This case concerns a nanobody, a single-domain antibody of 118 residues, built to bind the large ribosomal subunit protein uL22 from a Verrucomicrobiota bacterium. The target belongs to a family of proteins that bind ribosomal RNA. Numbering runs sequentially along each chain.

Target sequence: MQVHAITKNVHMSAQKMREVVRQIQGLPALRAQAVLEVVPRKGARVVAKTLKSAIANAEDLKTHHKEYSDLDTDHLVIKEAVAQTASTQKRFTPKARGSAGPILKRSCHVKIVLSDNKNHEQELQ

Starting binder sequence: EVQLVESGGGLVQAGGSLRLSCAASGSISTIYNSRWYRQAPGKQRELVASILSNGYTDYVDSVKGRFTISRDNAENTLYLQMNSLKPEDTAVYYCWDEFRNRNYDDYWGQGTQVTVSS

Predicted starting complex, target first:
Amino acid sequence: MQVHAITKNVHMSAQKMREVVRQIQGLPALRAQAVLEVVPRKGARVVAKTLKSAIANAEDLKTHHKEYSDLDTDHLVIKEAVAQTASTQKRFTPKARGSAGPILKRSCHVKIVLSDNKNHEQELQ
Amino acid sequence: EVQLVESGGGLVQAGGSLRLSCAASGSISTIYNSRWYRQAPGKQRELVASILSNGYTDYVDSVKGRFTISRDNAENTLYLQMNSLKPEDTAVYYCWDEFRNRNYDDYWGQGTQVTVSS
């Protein structure tokens, strides 16, 4: 079974964010949280928050949805951790004695997909 | 105020054993989810082992089978038993806990030096 979370419109380029998410690919979710605690990059806090949300989503589904009652929330693995380019905003700053110039603000979306990597009867379909 | 205090570090020959302790002092708050980290000279701090409040443990591959993380909730103390020590295990070892109290995010200990000589 799979569960995900997304943090949209993070004010950081997707390239910089990918350096963070690569460090947690394929890790157990609990290990990934511990690793992100000591990653010395600004994006690690955003990724850690997104991961915490994905774990919370998994726990909520297990508790409130019969279909997910067999989900093993203690052994979740990061199946996918990606940063995707989002829209780029242009802003003009007024400049004294000159023309306004555009400023490009890059953003990205962070997506984390968790799986328990277990055979559930519903996965046989 | 809560403090995490490590002890049990020292100098040991390769193949030897040490047991690190981390006591939470200055509060009645119980340790919750706990971790050991280490930092070798010139390197970034890295995870060694984790233990959750429900007893589940996780170890990095380089210490599996040699290190054991454990806790004593009655003594409010986290442990790391380190067996079959190698020179590569030489580092300052830090404990970490987040405590269930949500007044702040987490606590770090001051660190204890482990030196493994060949």

The starting design sat mainly against target helices, over a patch including L30, R31, A34, E37 and V38, and reached the loop residues P40 and D74. From CDR1, binder R35 packed on target A34. From CDR2, L52 packed on L30, Y56 on D74, and D58 formed a salt bridge with R31, while the backbone of Y59 hydrogen-bonded to R31. From CDR3, W96 packed on E37 and hydrogen-bonded to it, and D106 lay near the same glutamate. Framework residues took a large share: Y37 hydrogen-bonded to the backbone of A34 and packed on E37 and V38, Q44 packed on P40, R45 and W108 on V38, and L47 on A34. The structures and outcomes described here were computed by a structure prediction model, not measured, and real binding may differ.

The first variant carried R35->F, in CDR1. With this substitution, the binder was predicted to attach far less firmly, and the starting design remained the incumbent. R35 had packed on target A34; the model could not place F35 with confidence. Phenylalanine can also pack against an alanine, so the listed contact does not explain so large a loss.

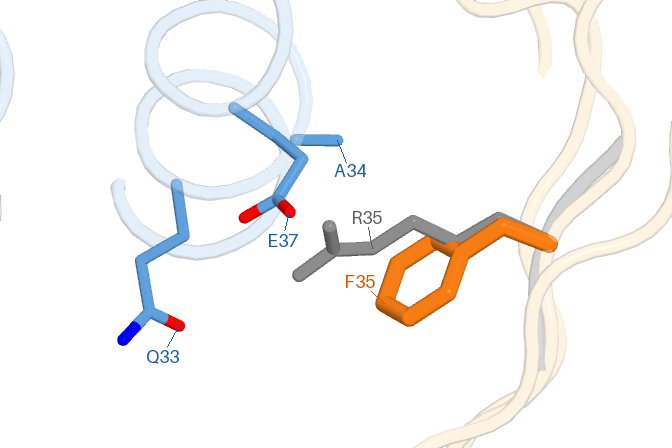
R35->F in close-up, laid onto the earlier design's pose, with the old side chain gray, the new one orange and target residues Q33, A34 and E37 blue. Throughout, dashed lines are the polar contacts of just the one model drawn; a bond that most other predictions lack is treated as absent in the text.

The next variant carried W96->R, in CDR3. Curator note: with W96->R in place, the binder was predicted to bind the target far worse, and the incumbent stood. W96 had packed on target E37 and hydrogen-bonded to it, whereas R96 had no reliable position. Arginine's charge is opposite to that of E37, so the likely inference is that attraction alone could not replace the broad aromatic ring.

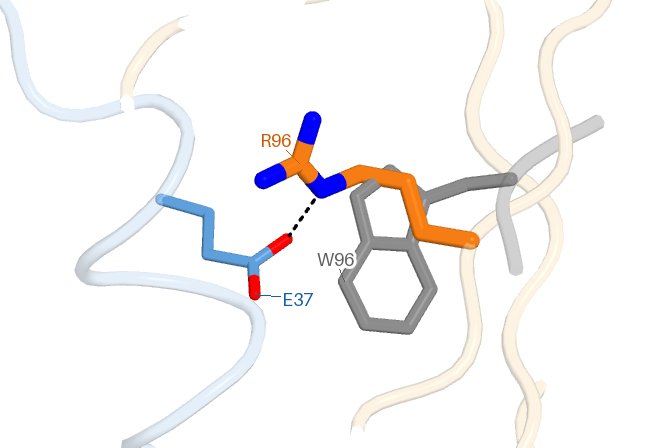
W96->R in close-up, with target residue E37.

Attention then moved to CDR2, with L52->F. The predicted binding outlook was strongly negative, and the incumbent was kept. L52 had packed on target L30, but F52 was not settled anywhere the model trusted. Both side chains are hydrophobic, so the larger size of phenylalanine is the more plausible cause.

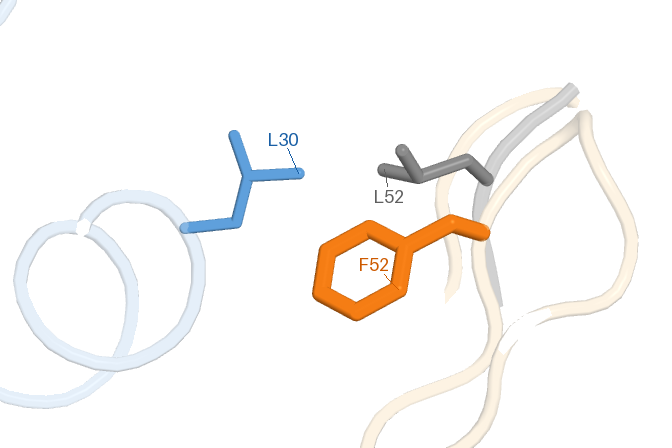
L52->F in close-up, with target residue L30.

The following variant carried D106->R, again in CDR3. Per the model, the substitution probably enhanced recognition of the target, and this variant became the new incumbent. D106 had placed a negative charge close to target E37, which is also negative. R106 instead packed on E37 and formed a salt bridge with it, so replacing repulsion with attraction is a natural explanation. D58 stopped packing on R31 but kept its salt bridge.

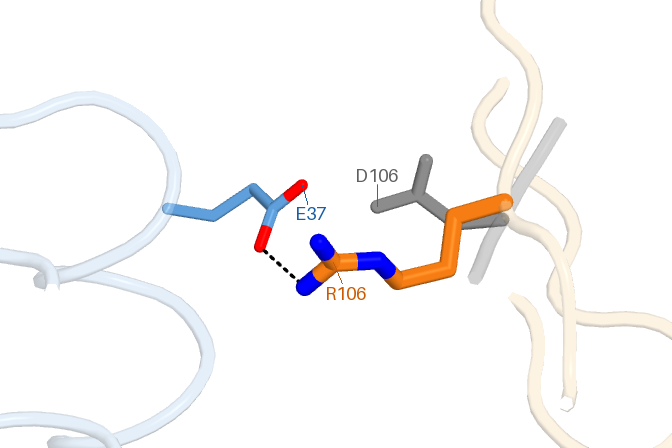
D106->R in close-up, with target residue E37.

With R106 carried forward, the next variant combined two neighboring CDR2 substitutions, D58->E + Y59->D. The annotation would read: probably a much worse binder, by prediction. The incumbent was unchanged. D58 had formed a salt bridge with target R31, while E58 packed on P28 instead. The hydrogen bond from the backbone of Y59 to R31 also disappeared, and D59 made no lasting contact with the target. Losing both links to R31 probably contributed, though the pair does not show which substitution mattered more.

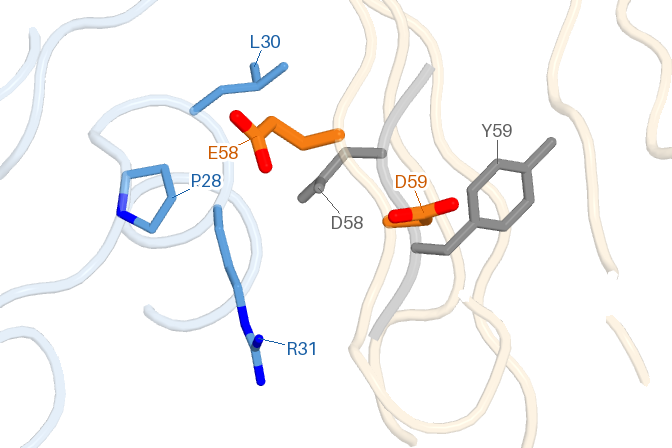
D58->E + Y59->D in close-up, with target residues P28, L30 and R31.

Another CDR2 pair followed, Y56->R + D58->E. Carrying it, the binder was predicted to attach about as firmly as before, and the incumbent was retained. Y56 had made only slight contact with target H75; R56 packed on D74 and hydrogen-bonded to its backbone. Meanwhile the salt bridge between D58 and R31 was lost, leaving E58 with a glancing contact to L30. A gain at one position may have offset a loss at the other, but the pair cannot prove it.

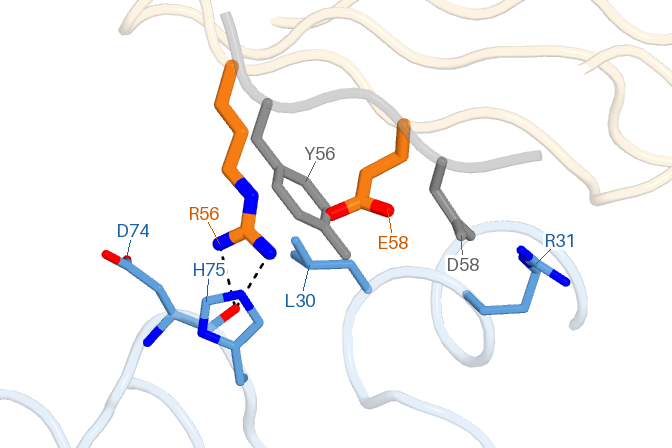
Y56->R + D58->E in close-up, with target residues L30, R31, D74 and H75.

The next variant returned to CDR1 with R35->Y. Curator note: with R35->Y in place, the binder was predicted to bind the target far worse, so the incumbent held. The packing of R35 on target A34 was replaced by a tyrosine whose position was uncertain. Tyrosine adds a polar hydroxyl to the ring that phenylalanine had offered, and this evidently did not rescue the position in the model. The contacts again leave the reason open.

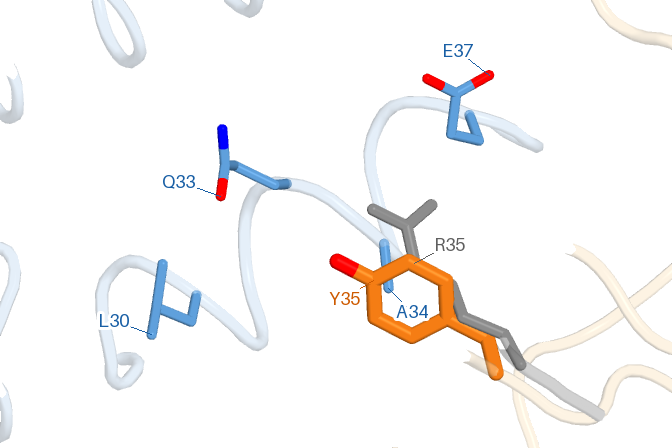
R35->Y in close-up, with target residues L30, Q33, A34 and E37.

At the CDR3 tryptophan, the next substitution was W96->K. Its predicted binding outlook was strongly negative, and the incumbent did not change. W96 had both packed on target E37 and hydrogen-bonded to it; K96 could not be placed dependably. Like arginine, lysine brings a positive charge but no aromatic ring, which supports the inference that the ring matters here.

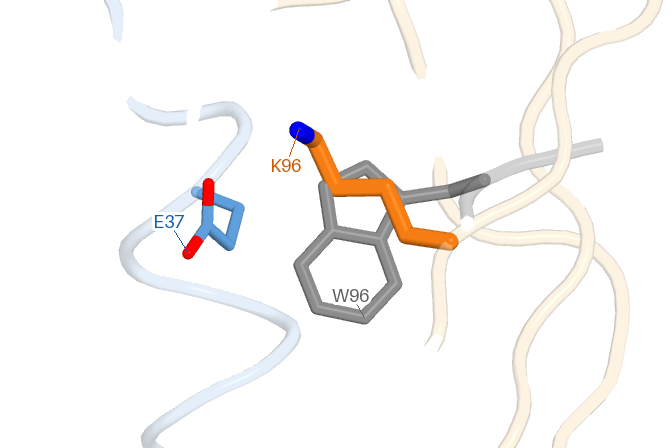
W96->K in close-up, with target residue E37.

A variant spanning two loops came next, D58->I + W96->Y. Per the model, the pair probably impaired recognition of the target severely, and the incumbent remained in place. I58 could not form the salt bridge that D58 had made with target R31, and Y96 took over from a tryptophan that had packed on and hydrogen-bonded to E37. Neither new side chain was confidently positioned. The loss of charge at 58 is a likely contributor, but how well tyrosine would serve at 96 by itself stayed unknown.

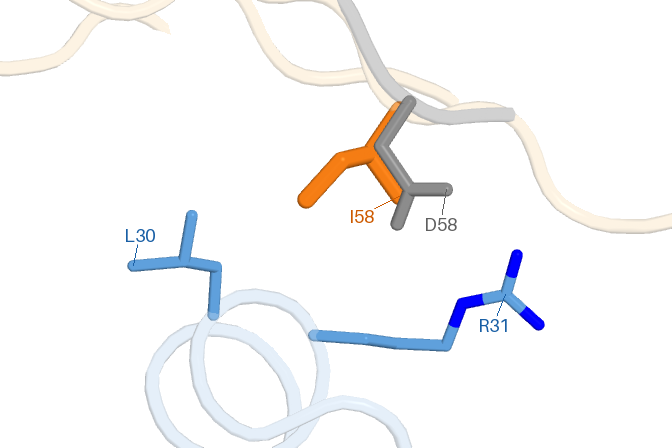
D58->I in close-up, from the variant that also carried W96->Y, laid onto the earlier design's pose with target residues L30 and R31.

The next pair put larger aromatic side chains into CDR1 and CDR2, R35->W + L52->Y. The annotation: probably a much worse binder, as modelled. The incumbent was kept. R35 had packed on target A34 and L52 on L30, and the model was unsure of both replacements. Added bulk at 52 is a plausible problem, as it was with phenylalanine, but the two effects were not separated.

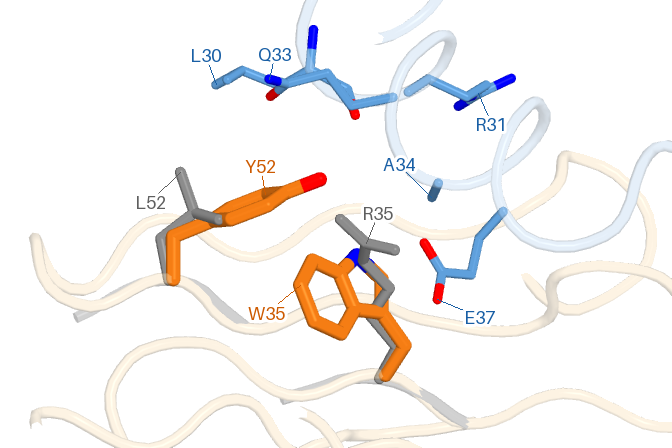
R35->W + L52->Y in close-up, laid onto the earlier design's pose with target residues L30, R31, Q33, A34 and E37.

R35->I then tested a non-aromatic, hydrophobic side chain at the CDR1 position. Carrying it, the binder was predicted to attach far less firmly, and the incumbent stayed. The contact between R35 and target A34 gave way to an isoleucine without a trustworthy placement. Since isoleucine lacks a ring, aromatic shape alone cannot account for the failures at 35. Arginine may have a role, perhaps within the binder itself, that the target contacts do not reveal.

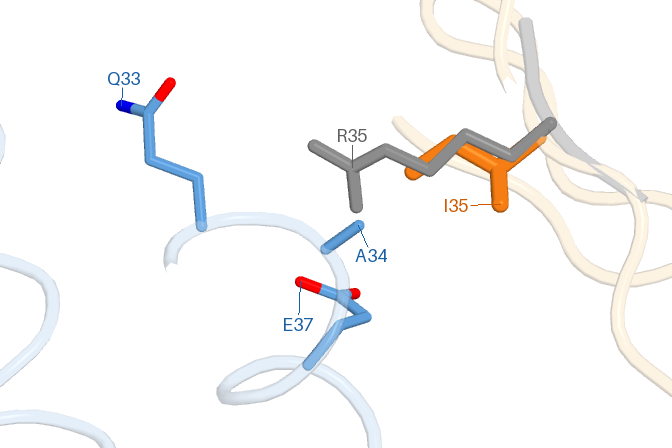
R35->I in close-up, laid onto the earlier design's pose with target residues Q33, A34 and E37.

The next substitution, S50->R, lay at a CDR2 position not altered before. Curator note: with S50->R in place, the binder was predicted to bind the target far worse, leaving the incumbent as it was. S50 had only grazed target A34, and R50 was not resolved with confidence. A long, charged side chain in place of a small one probably crowded this close-fitting region.

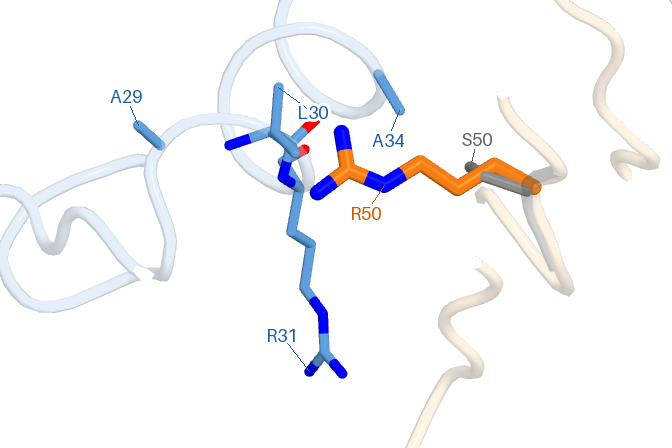
S50->R in close-up, laid onto the earlier design's pose with target residues A29, L30, R31 and A34.

D58->V then changed the CDR2 aspartate alone. The predicted binding outlook was strongly negative, and the incumbent was not replaced. D58 had formed a salt bridge with target R31; V58, uncharged and hydrophobic, could not, and its own placement was doubtful. With no other substitution present, the result suggests that losing the negative charge was costly.

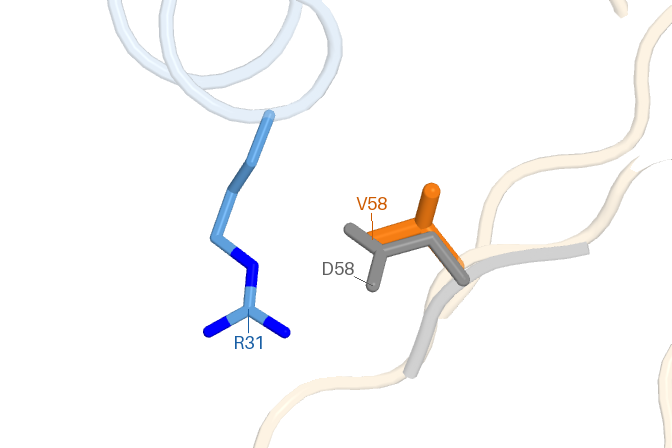
D58->V in close-up, laid onto the earlier design's pose with target residue R31.

The next variant joined two substitutions already seen separately, R35->I + W96->K. Per the model, the combination probably impaired recognition of the target greatly, and the incumbent persisted. It gave up the packing of R35 on target A34 together with the packing and hydrogen bond of W96 at E37, and neither I35 nor K96 found a dependable position. Each substitution had been predicted to do great harm alone, so this outcome was consistent with both.

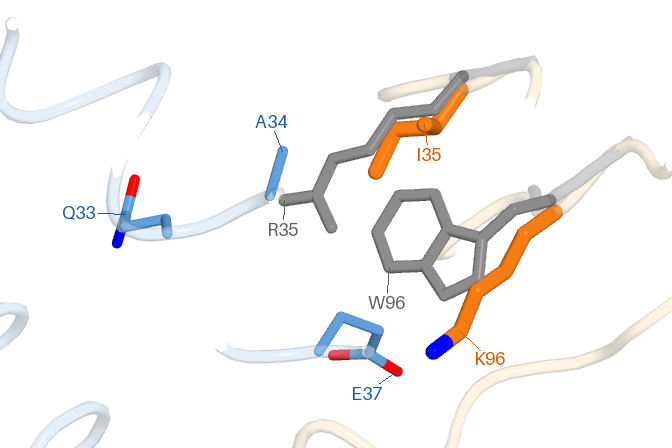
R35->I + W96->K in close-up, laid onto the earlier design's pose with target residues Q33, A34 and E37.

A milder CDR1 change was paired with a CDR2 one in R35->K + D58->S. The annotation: probably a much worse binder, according to the prediction. The incumbent carried on. K35 kept the positive charge of R35, which had packed on target A34, while S58 lacked the charge that D58 had used in its salt bridge with R31. Neither replacement was placed with assurance. The missing charge at 58 offers a likely reason, so lysine at 35 could not be judged on its own.

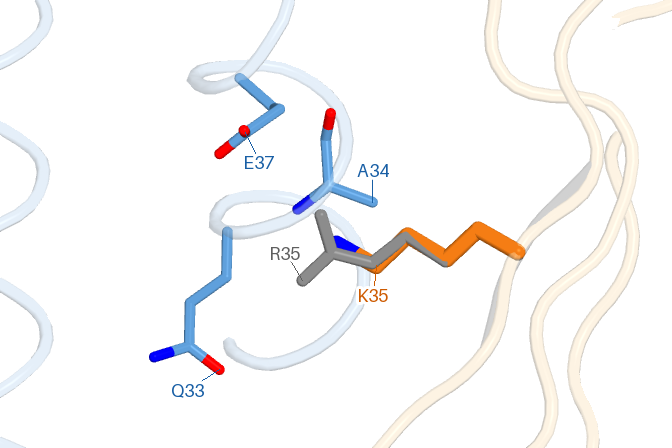
R35->K in close-up, from the variant that also carried D58->S, laid onto the earlier design's pose with target residues Q33, A34 and E37.

Two CDR2 positions changed together in the next variant, L52->T + N54->K. Carrying this pair, the binder was predicted to attach far more firmly, and it became the new incumbent. The smaller T52 still packed on target L30, as L52 had. N54 had merely brushed D74, whereas K54 formed a salt bridge with it. Y37 also regained its packing on E37, and D58 its packing on R31. The new pairing of opposite charges probably helped, but the share due to threonine was not isolated.

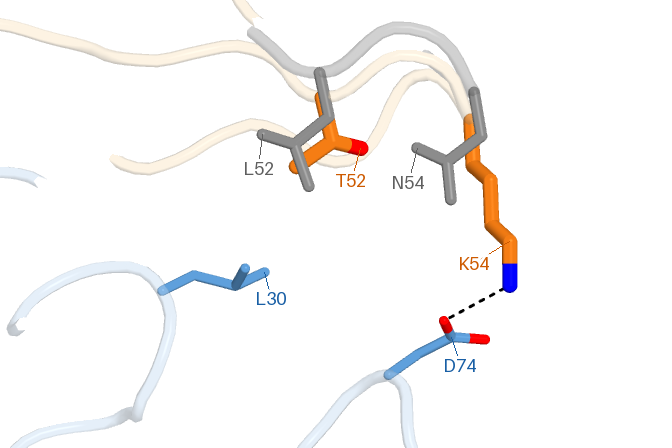
L52->T + N54->K in close-up, with target residues L30 and D74.

With T52, K54 and R106 all now carried forward, the next variant reversed two charges, K54->D + R106->D. Curator note: with both in place, the binder was predicted to bind the target far worse, and the incumbent stood. D54 lost the salt bridge to target D74 and made no lasting contact. D106 gave up its packing and salt bridge with E37, again setting two negative charges close together. Y104 gained packing on K52, evidently too little to compensate. Lost attraction at both sites is the likely cause, in unknown proportion.

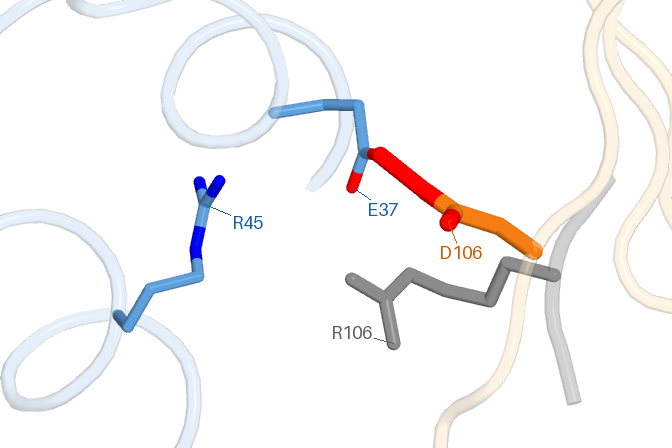
R106->D in close-up, from the variant that also carried K54->D, with target residues E37 and R45.

The next variant changed one CDR3 residue, R106->Y. The predicted binding outlook was negative, though less severely so than for many earlier variants, and the incumbent was kept. Y106 still packed on target E37 but lacked the salt bridge that R106 had made. It also removed a positive charge from near target R45, which brought no net benefit. The lost charge pairing with E37 is the simplest explanation.

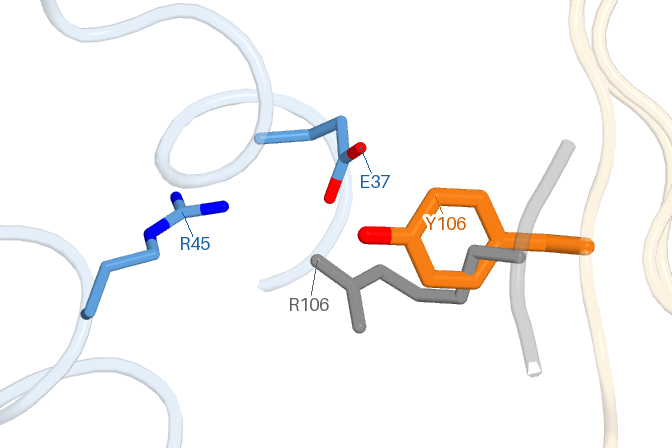
R106->Y in close-up, with target residues E37 and R45.

The overall best was therefore the variant that added L52->T + N54->K to D106->R. It was predicted to bind far better than the starting design, through an interface the model placed with confidence.

Final binder sequence: EVQLVESGGGLVQAGGSLRLSCAASGSISTIYNSRWYRQAPGKQRELVASITSKGYTDYVDSVKGRFTISRDNAENTLYLQMNSLKPEDTAVYYCWDEFRNRNYDRYWGQGTQVTVSS

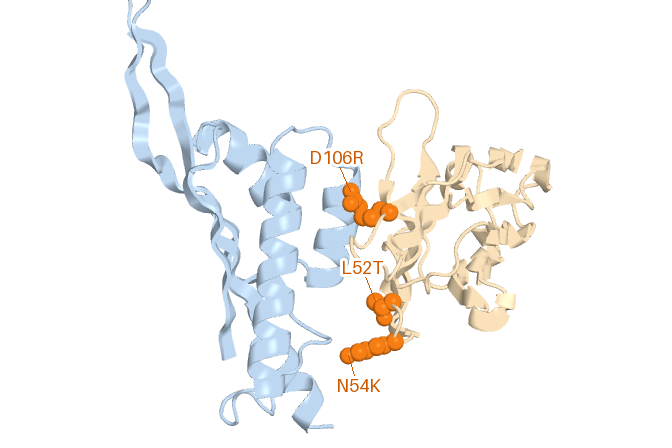
The whole final complex, with the target in pale blue, the binder in pale orange and the side chains that differ from the start as orange spheres.

The predictions favor a binder that matches charges around the rim of this helical patch and keeps a close fit at its center. At position 106, facing target E37, they favor a positive side chain: arginine surpassed both aspartate, which is repelled, and tyrosine, which only packs. At 54, lysine suits the negative D74, although its benefit was never separated from that of threonine at 52. At 58, a negative charge facing R31 appears valuable. Valine alone was predicted to be very harmful, while glutamate was tolerated only alongside Y56->R, and then without its salt bridge.

Position 96 favors tryptophan against E37. Lysine and arginine failed there in the model despite their favorable charge, and tyrosine was tried only with a second change. Position 52, beside L30, seems to want a modest side chain: phenylalanine was predicted to do badly, and threonine appeared in the best design. Position 50 is best left small. Position 35 favors arginine, since phenylalanine, tyrosine and isoleucine each did far worse in the model, though the contacts do not say why; tryptophan and lysine were tested only in pairs. The framework contacts, led by Y37 at A34, were never altered, so their importance remains untested. What the predictions advise against is negative charge facing E37 or D74, loss of the charge facing R31, and added bulk where CDR2 meets the helix around L30 and A34.